# Nanobody mutations against ribosomal RNA small subunit methyltransferase G

The target is ribosomal RNA small subunit methyltransferase G from Methylorubrum populi, and the binder is a nanobody (VHH).

Target sequence: MSTDLRSRVLTEHNVSRETAQALDLYVAQLTRWQTVKNLVGPATLSEVWQRHVADALQLLTIAPEARRWLDLGSGAGIPGLILAIAGRGRSGFHVELVESNARKCAFLSETARLTGAPVTVHNARIEAVIGHRSGIDIVCARALAPLTQLLAWSEPLLTSGTVGLFPKGRDAAAELTEAEDAWTFTRDLIPSRTDSQARIVRVTSLSRVDP

Starting binder: EVQLVESGGGLVQPGGSLRLSCAASGRTSDIVIMAWYRQAPGKGRELVAGIMQVGGTGYADSVKGRFTISRDNAKNTLYLQMNSLRPEDTAVYYCAALSIGGNYYGYSDESTYNYWGQGTLVTVSS

Predicted starting complex, target first:
Amino acid sequence: MSTDLRSRVLTEHNVSRETAQALDLYVAQLTRWQTVKNLVGPATLSEVWQRHVADALQLLTIAPEARRWLDLGSGAGIPGLILAIAGRGRSGFHVELVESNARKCAFLSETARLTGAPVTVHNARIEAVIGHRSGIDIVCARALAPLTQLLAWSEPLLTSGTVGLFPKGRDAAAELTEAEDAWTFTRDLIPSRTDSQARIVRVTSLSRVDP
Amino acid sequence: EVQLVESGGGLVQPGGSLRLSCAASGRTSDIVIMAWYRQAPGKGRELVAGIMQVGGTGYADSVKGRFTISRDNAKNTLYLQMNSLRPEDTAVYYCAALSIGGNYYGYSDESTYNYWGQGTLVTVSS
Repeated sequence: MSTDLRSRVLTEHNVSRETAQALDLYVAQLTRWQTVKNLVGPATLSEVWQRHVADALQLLTIAPEARRWLDLGSGAGIPGLILAIAGRGRSGFHVELVESNARKCAFLSETARLTGAPVTVHNARIEAVIGHRSGIDIVCARALAPLTQLLAWSEPLLTSGTVGLFPKGRDAAAELTEAEDAWTFTRDLIPSRTDSQARIVRVTSLSRVDP
Repeated sequence: EVQLVESGGGLVQPGGSLRLSCAASGRTSDIVIMAWYRQAPGKGRELVAGIMQVGGTGYADSVKGRFTISRDNAKNTLYLQMNSLRPEDTAVYYCAALSIGGNYYGYSDESTYNYWGQGTLVTVSS
């Protein structure tokens, strides 16, 4: 792991000393747990600051006023736990993490305790959680499902004023075209700062396409 | 966990038809995507067709108009109807699934799919 990458990411995102220490704890926990459970792709761990930490942190730049986040299929807490660590000093900042795998939830809960991250971990299916939420500013998910499926899960929130922020790889434009068969929605494609072929899909309204 | 078992492969003449089936068992309500892949001798595995939990479908250009993917939710079974078969369709066909808890990297990326069947051989030969 490159110390240059860590330093570059922390400087670029103006990360405080306290937050940097908490992110160091997160990276240490991820590395430790990865030896007994595949939480991320093994090849990505050597570039954890770029491929995971920075990839999550850029969402705070995109939505600087958001305080209440919901992360679907949180996995190793990317982006949701990293966002909570970075935002823990902000008044009212809170991230709800939805993850159905009990061992991944154990990682999320232990790491949140160690870092002081303001999260609620829901060991549950997305469908069991999504309809019981109000006051969510941003719903997000990374590496969970195609955009059409993410919109289907997020519909109750996206129709009630929540904004979607969905990091996508090189197929983002194709996924938008596919989603437009089922949905009418307002969206932007925001270039990712971590990968020139990646985009963040921002969704600000949603309705079903009439047959 | 999810288990996938393919069936329906066999020998068929050019221009013929076959229907492949993939029976899914286990935590099938967790499945987000199912797909058919194929691997011809000496080649890499390639996407043939995919279907989402919400019903959207996609096809490789080489099979579009000839193959139809479908799903019977009551039976937890994925189908591939293959018509107008050609010798270049000869391959082992695999059923694949992405479940909640896996990572989505794109339809055509094999790493997306965290469950795979054993494969069923389709031979198109005169």

The site on the target includes a nonpolar loop stretch, A143 to P146, and the helical residues T148, Q149, A152 and W153. It also carries charges of both signs, including K104, R125, E127, E175 and E178.

All structures and binding effects described here are computed, not measured. Residues are numbered sequentially along each chain, without an antibody numbering scheme. Each mutant is made from the incumbent, the best design so far, and compared with it.

## Y104K

Y104K in CDR3 is predicted to bind more weakly than the start, which remains the incumbent. An aromatic ring gives way to a flexible, positively charged chain, but neither design can be placed reliably on the target, so contacts offer no explanation.

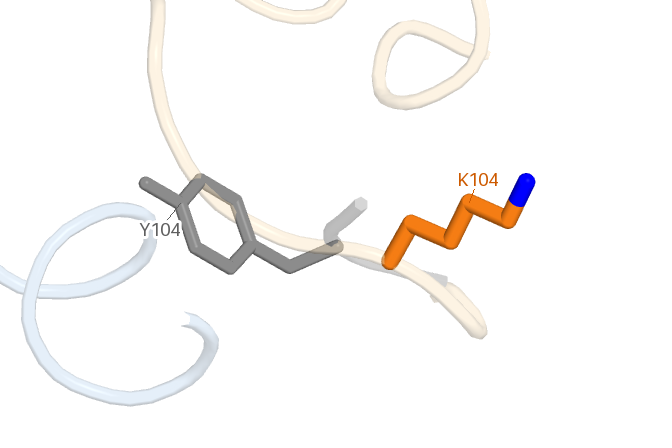
Y104K, with the old binder laid onto the new pose, the old side chain gray and the new orange; target residues, otherwise blue, are too distant to appear. Only one of the repeated predictions is pictured each time, with dashes for its possible hydrogen bonds; the discussion ignores those that don't recur across predictions.

## Y104M

Y104M is also a poorer predicted binder and is dropped. The binding geometry is again uncertain. Since methionine is neutral, added charge cannot account for both results, which may point to a need for tyrosine's ring or hydroxyl.

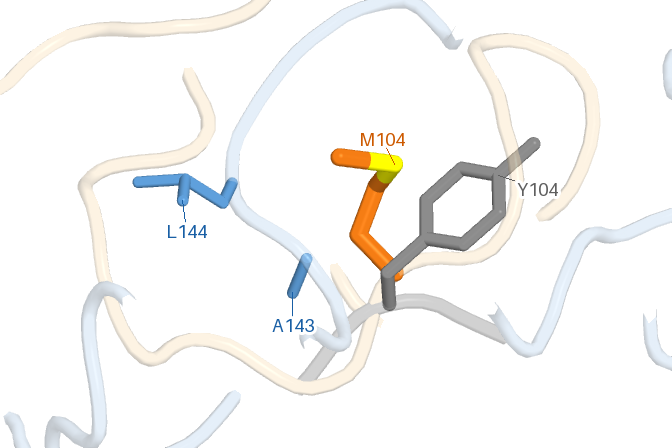
Y104M, with the old binder laid onto the new pose, near target A143 and L144.

## I100V

I100V in CDR3 leaves predicted binding about the same, and the start is retained. Valine shortens the hydrophobic side chain by one carbon, and the binder still lacks a dependable placement.

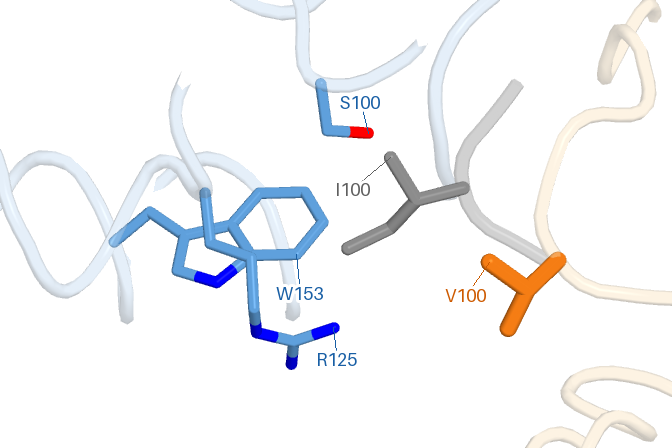
I100V beside target S100, R125 and W153.

## M52S and I100R

With M52S and I100R together, the nanobody is predicted to bind far more tightly and becomes the incumbent. It now adopts a defined position. Binder R100 forms a salt bridge with target E127 and lies against target W153 and R125, despite sharing the latter's charge. In CDR2, the small S52 grazes target P146, T148 and E178.

Arginine plausibly suits its surroundings because it can run along an aromatic ring and still reach an acid. Removing methionine's bulk may help too, and this mutant cannot separate the two effects.

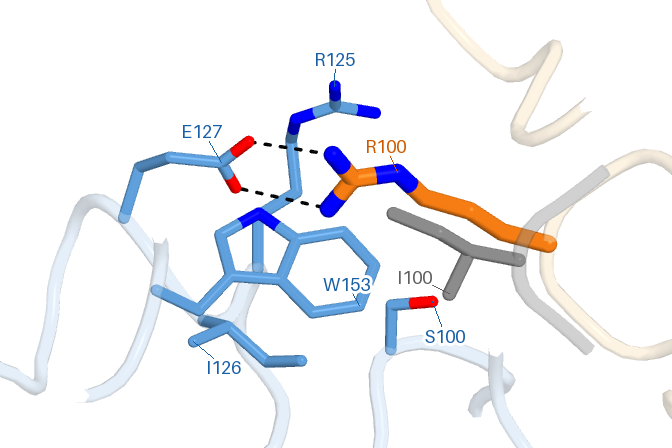
I100R among target S100, R125, I126, E127 and W153.

## V54M and G56H

The CDR2 pair V54M and G56H gives a poorer predicted binder and is not kept. Binder V54 rests against target T148 and Q149, with a backbone hydrogen bond to Q149, whereas M54 only brushes Q149. Binder H56 presses on target P146, T148 and E178 and hydrogen bonds to E178, where glycine makes little contact.

The binder shifts, gaining CDR3 contacts with target A143, R170 and D171 but losing the salt bridge from its D30 to target R125. Extra bulk at either position may displace it.

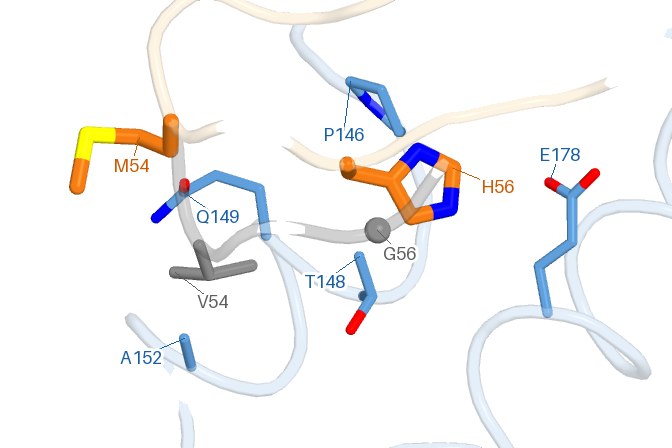
G56H and V54M with target P146, T148, Q149, A152 and E178.

## S52T and R100P

Combining S52T with R100P weakens predicted binding, so the incumbent stands. Binder T52 sits more firmly against target P146, but P100 merely skims target S100 and N101, giving up arginine's contacts with target E127, R125 and W153. The backbone hydrogen bond from binder G101 to target K104 also disappears. Short, rigid proline is a plausible cause, though it is not tested alone.

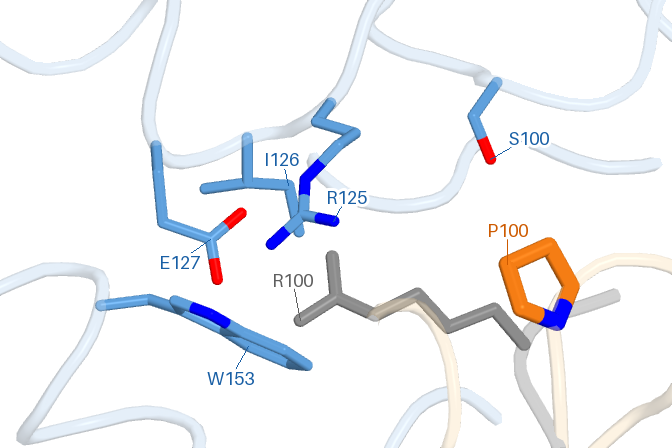
R100P with target S100, R125, I126, E127 and W153.

## G58E

G58E in CDR2 is predicted to bind slightly more tightly and is carried forward. Glycine has no persistent contact here, and glutamate only just reaches target A174. So marginal a contact does not explain the gain.

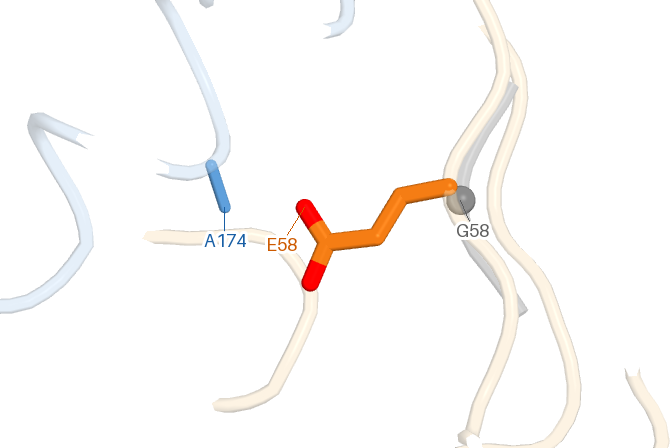
G58E near target A174.

## Y107I

Y107I in CDR3 makes a far poorer predicted binder and is rejected. Both side chains lie against target P146, but only tyrosine hydrogen bonds to target E178. Binder V32 also loses target A145, while binder T57 gains a backbone hydrogen bond to E178. Hydrophobic contact alone seems insufficient at position 107, where tyrosine can both cover a proline and offer a hydroxyl to an acid.

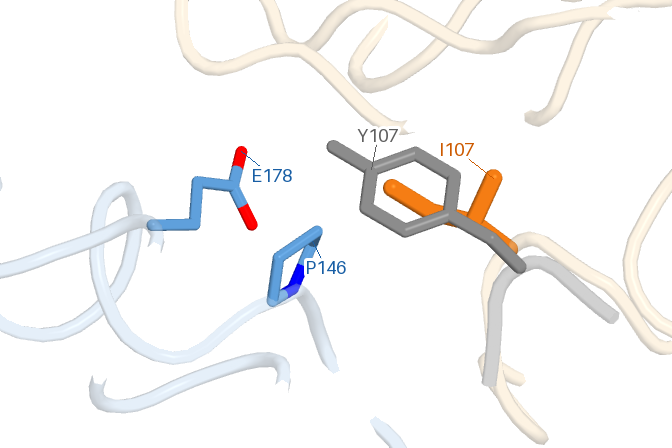
Y107I beside target P146 and E178.

## D30Y

The CDR1 mutant D30Y is expected to bind more weakly, and aspartate stays. Its salt bridge with target R125 is replaced by glancing contacts from tyrosine to target S100 and R125, and binder Y104 loses its hydrogen bond to target E175. New contacts from binder S29, Q53 and V54 apparently do not make up for these polar interactions.

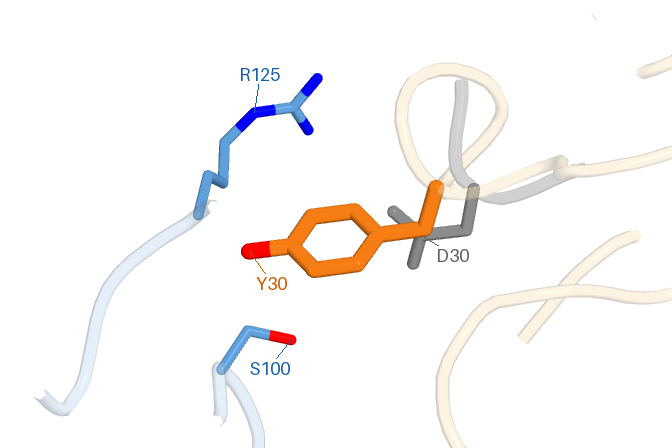
D30Y next to target S100 and R125.

## V32L and Y107L

V32L with Y107L is predicted to bind far more weakly, and neither is retained. In CDR1, V32 contacts target A145 and W153, while L32 keeps only W153. Binder L107 loses steady contact with the target altogether, and binder Y104 parts from target E175. The result fits a preference for tyrosine at 107, although V32L may share the cost.

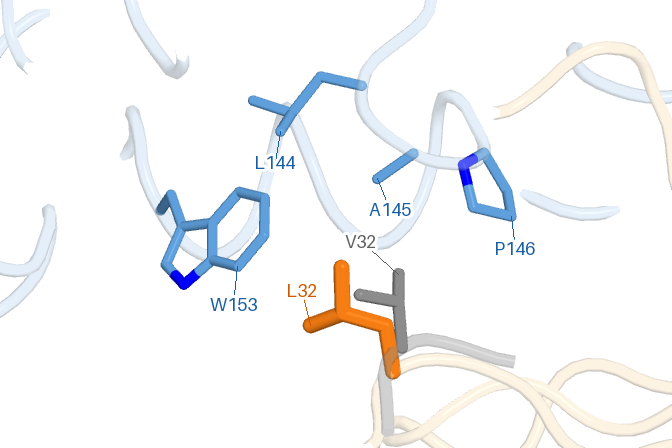
V32L with target L144, A145, P146 and W153.

## Q53I and N103V

The mutant carrying Q53I and N103V is a poorer predicted binder and is set aside. In CDR2, I53 settles against target Q149, which glutamine meets only lightly. In CDR3, position 103 stays at the fringe of target A143. Binder Y107, however, loses its hydrogen bond to target E178, so the penalty may be an indirect effect of either mutation.

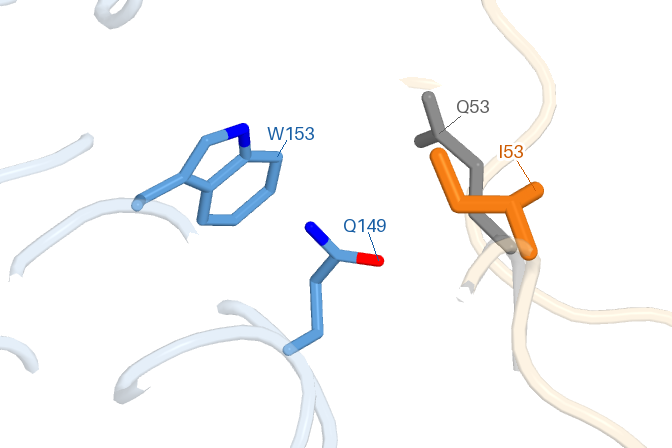
Q53I near target Q149 and W153.

## V54T and R100I

Predicted binding is far weaker with V54T and R100I, leaving the incumbent unchanged. Binder T54 keeps valine's interactions with target Q149 but loses target T148. Binder I100 still meets target W153 but cannot form the salt bridge with target E127. Binder Y104 also loses target E175. Both mutations remove contacts, and this comparison alone cannot divide the penalty between them.

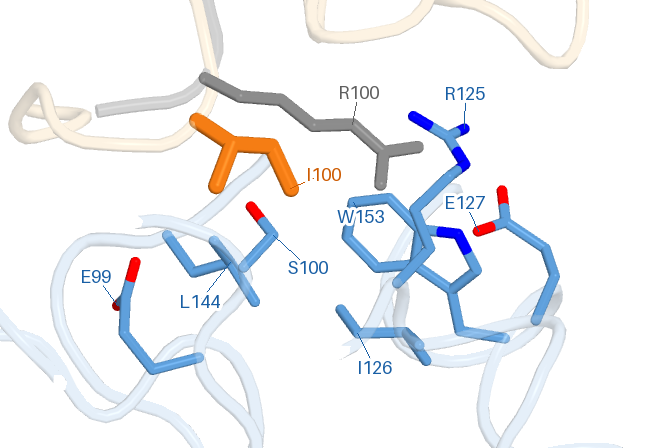
R100I with surrounding target residues, including R125, E127, L144 and W153.

## S108K

S108K in CDR3 makes no appreciable difference to predicted binding and is not adopted. Serine brushes target D171, while lysine finds no lasting partner despite its complementary charge. The backbone hydrogen bond from binder G101 to target K104 is lost without evident cost. Position 108 appears peripheral.

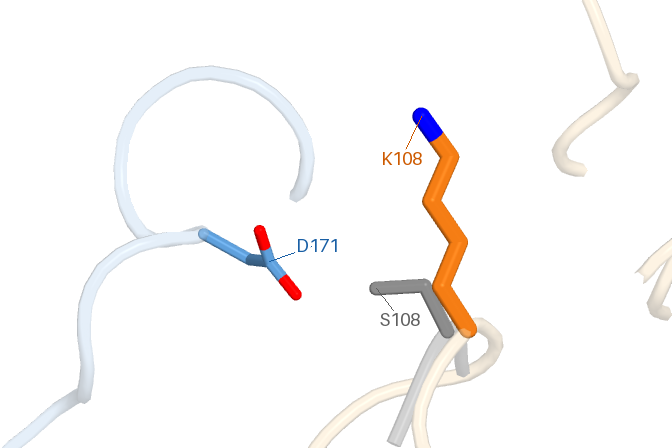
S108K near target D171.

## R100I

On its own, R100I is predicted to bind slightly more weakly, so arginine stays. Isoleucine contacts target L144 and W153, which may partly offset losing the salt bridge to target E127 and binder Y104's hydrogen bond to target E175. The much larger penalty with V54T added suggests that a polar group at binder position 54 is costly, at least alongside I100.

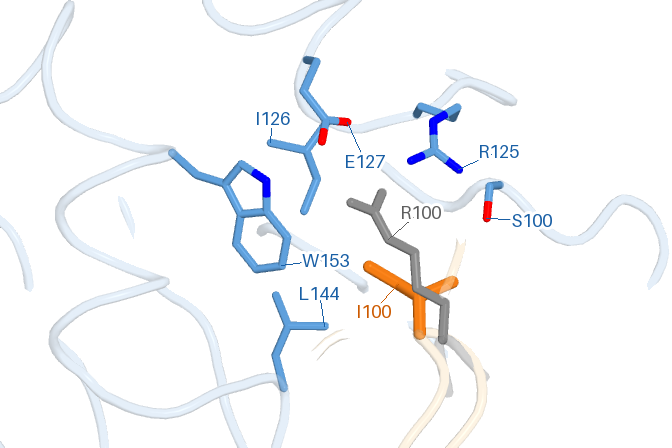
R100I among target S100, R125, I126, E127, L144 and W153.

## G56F

G56F yields a far poorer predicted binder and is discarded. Phenylalanine spreads across target T148, E178, A182 and W183, much more surface than glycine reaches. Meanwhile binder V54, G101 and Y104 lose contacts with target T148, K104 and L144, respectively. As in the mutant containing G56H, a large side chain here seems to gain local contact by disturbing the wider interface.

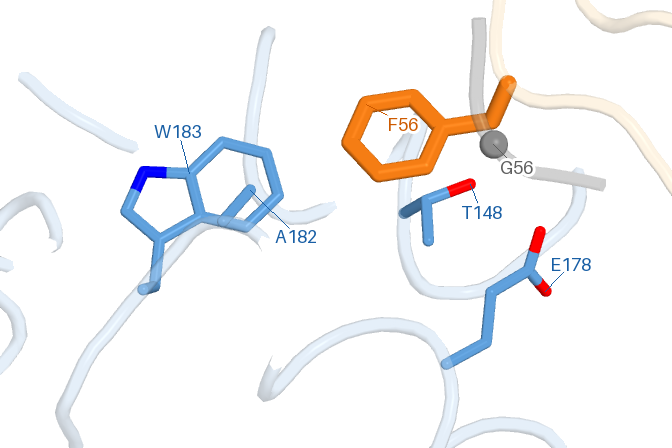
G56F with target T148, E178, A182 and W183.

## S52T

S52T alone is a slightly better predicted binder and becomes the incumbent. Serine's light contacts give way to closer packing against target P146 and Q149. Binder T57 gains a backbone hydrogen bond to target E178, although binder V32 loses target A145. Threonine's extra methyl group probably fills a little space. The result also points toward proline as the liability in the earlier pairing of S52T with R100P.

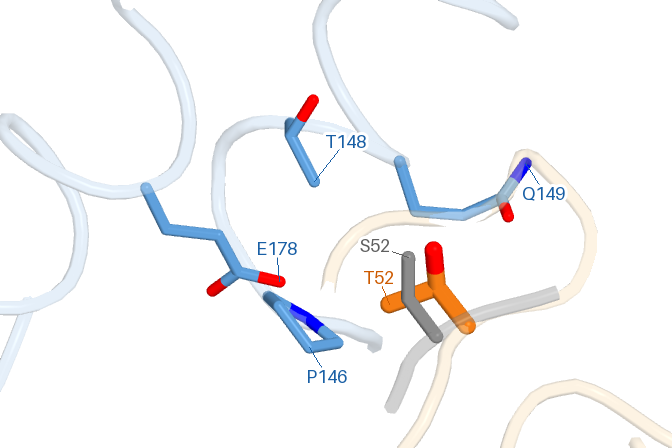
S52T among target P146, T148, Q149 and E178.

## S29D and V32L

S29D with V32L, both in CDR1, is probably a poorer predicted binder, and the pair is not kept. Binder D29 exchanges a backbone hydrogen bond to target R125 for a salt bridge, and L32 reaches target Q149 as well as W153. Binder Y104 loses its packing against target A143. That loss may outweigh the local gains, but the contacts give no clear explanation.

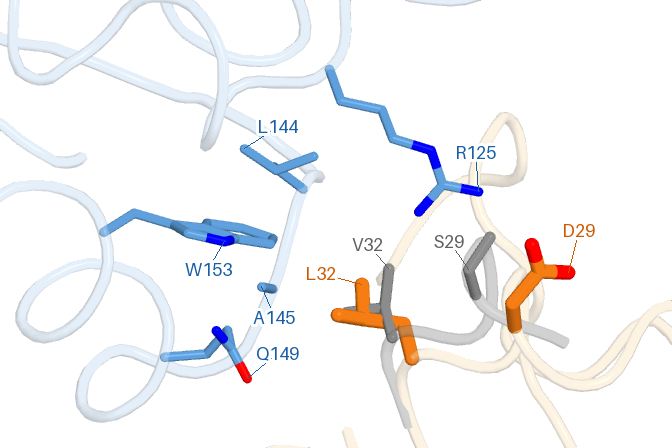
V32L and S29D with target R125, L144, A145, Q149 and W153.

## R100H

R100H is predicted to bind far more weakly, so arginine is retained. Histidine stays against target W153 and hydrogen bonds to target R125, but the salt bridge with target E127 is gone, as is binder Y104's packing against target A143. Isoleucine also lacks the bridge yet costs little in an earlier incumbent, so charge is unlikely to be the whole reason. Histidine's rigid, polar ring may substitute poorly for both arginine's reach and isoleucine's nonpolar surface.

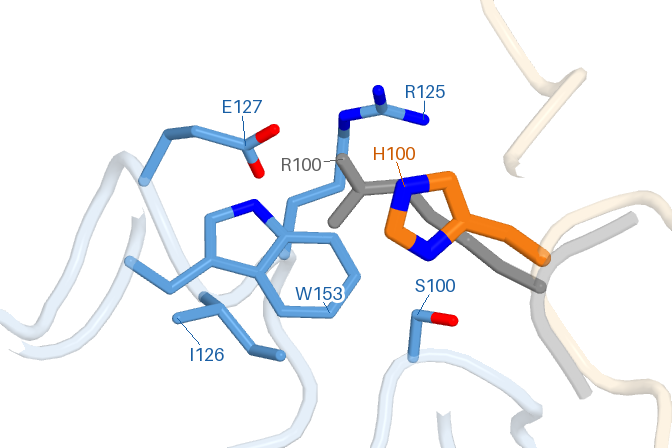
R100H with target S100, R125, I126, E127 and W153.

## T52N

T52N weakens predicted binding, and threonine stays. Asparagine hydrogen bonds to target E178 but gives up the packing against target P146 and Q149. Binder V32 moves from target W153 to A145, and binder V54 and T57 lose contacts with target Q149 and E178, respectively. A compact fit seems more valuable here than the new hydrogen bond.

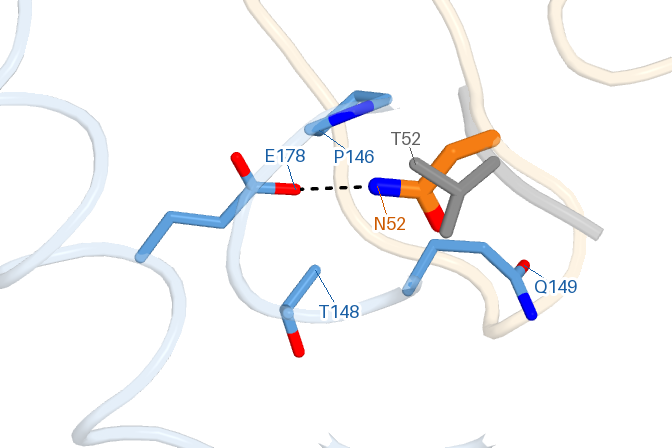
T52N among target P146, T148, Q149 and E178.

## The design with M52T, G58E and I100R

The best design overall carries M52T, G58E and I100R relative to the start. It is predicted to bind far more tightly than the start, with moderate confidence in the modelled interface.

Final binder: EVQLVESGGGLVQPGGSLRLSCAASGRTSDIVIMAWYRQAPGKGRELVAGITQVGGTEYADSVKGRFTISRDNAKNTLYLQMNSLRPEDTAVYYCAALSRGGNYYGYSDESTYNYWGQGTLVTVSS

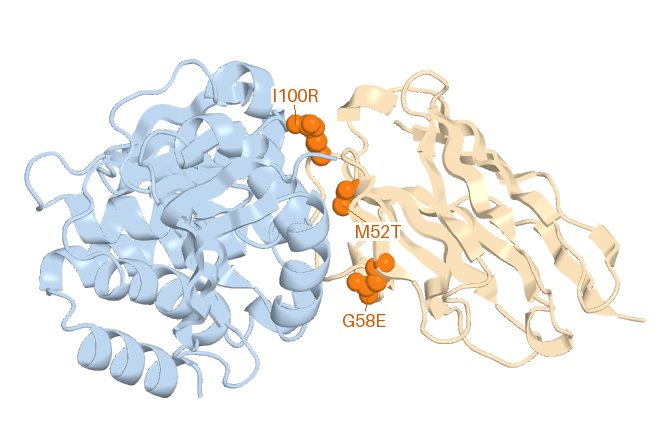
The whole final complex, with the target pale blue, the binder pale orange and the side chains that differ from the start as orange spheres.

## What the target wants from a binder

The predictions favor tyrosines at binder positions 104 and 107, each combining a ring against the nonpolar loop with a hydrogen bond to an acid. Y104 covers target A143 to P146, pairs backbones with A143 and bonds to E175, while Y107 spans target P146 and E178. At binder position 100 they favor arginine, which reaches both target W153 and E127, and at 30 an aspartate facing target R125.

In CDR2, compact residues fare best: threonine at 52 against target P146 and Q149, valine at 54 against target Q149 and A152, and glycine at 56. Glutamate at 58 brings a slight, unexplained benefit.

The predictions argue against aliphatic replacements for either tyrosine, histidine and probably proline at binder position 100, and bulky rings at 56. Leucine at binder position 32 is also doubtful, though it is tested only in pairs. Added local contact tends not to improve predicted binding when the two tyrosines or the salt bridges lose their partners in exchange.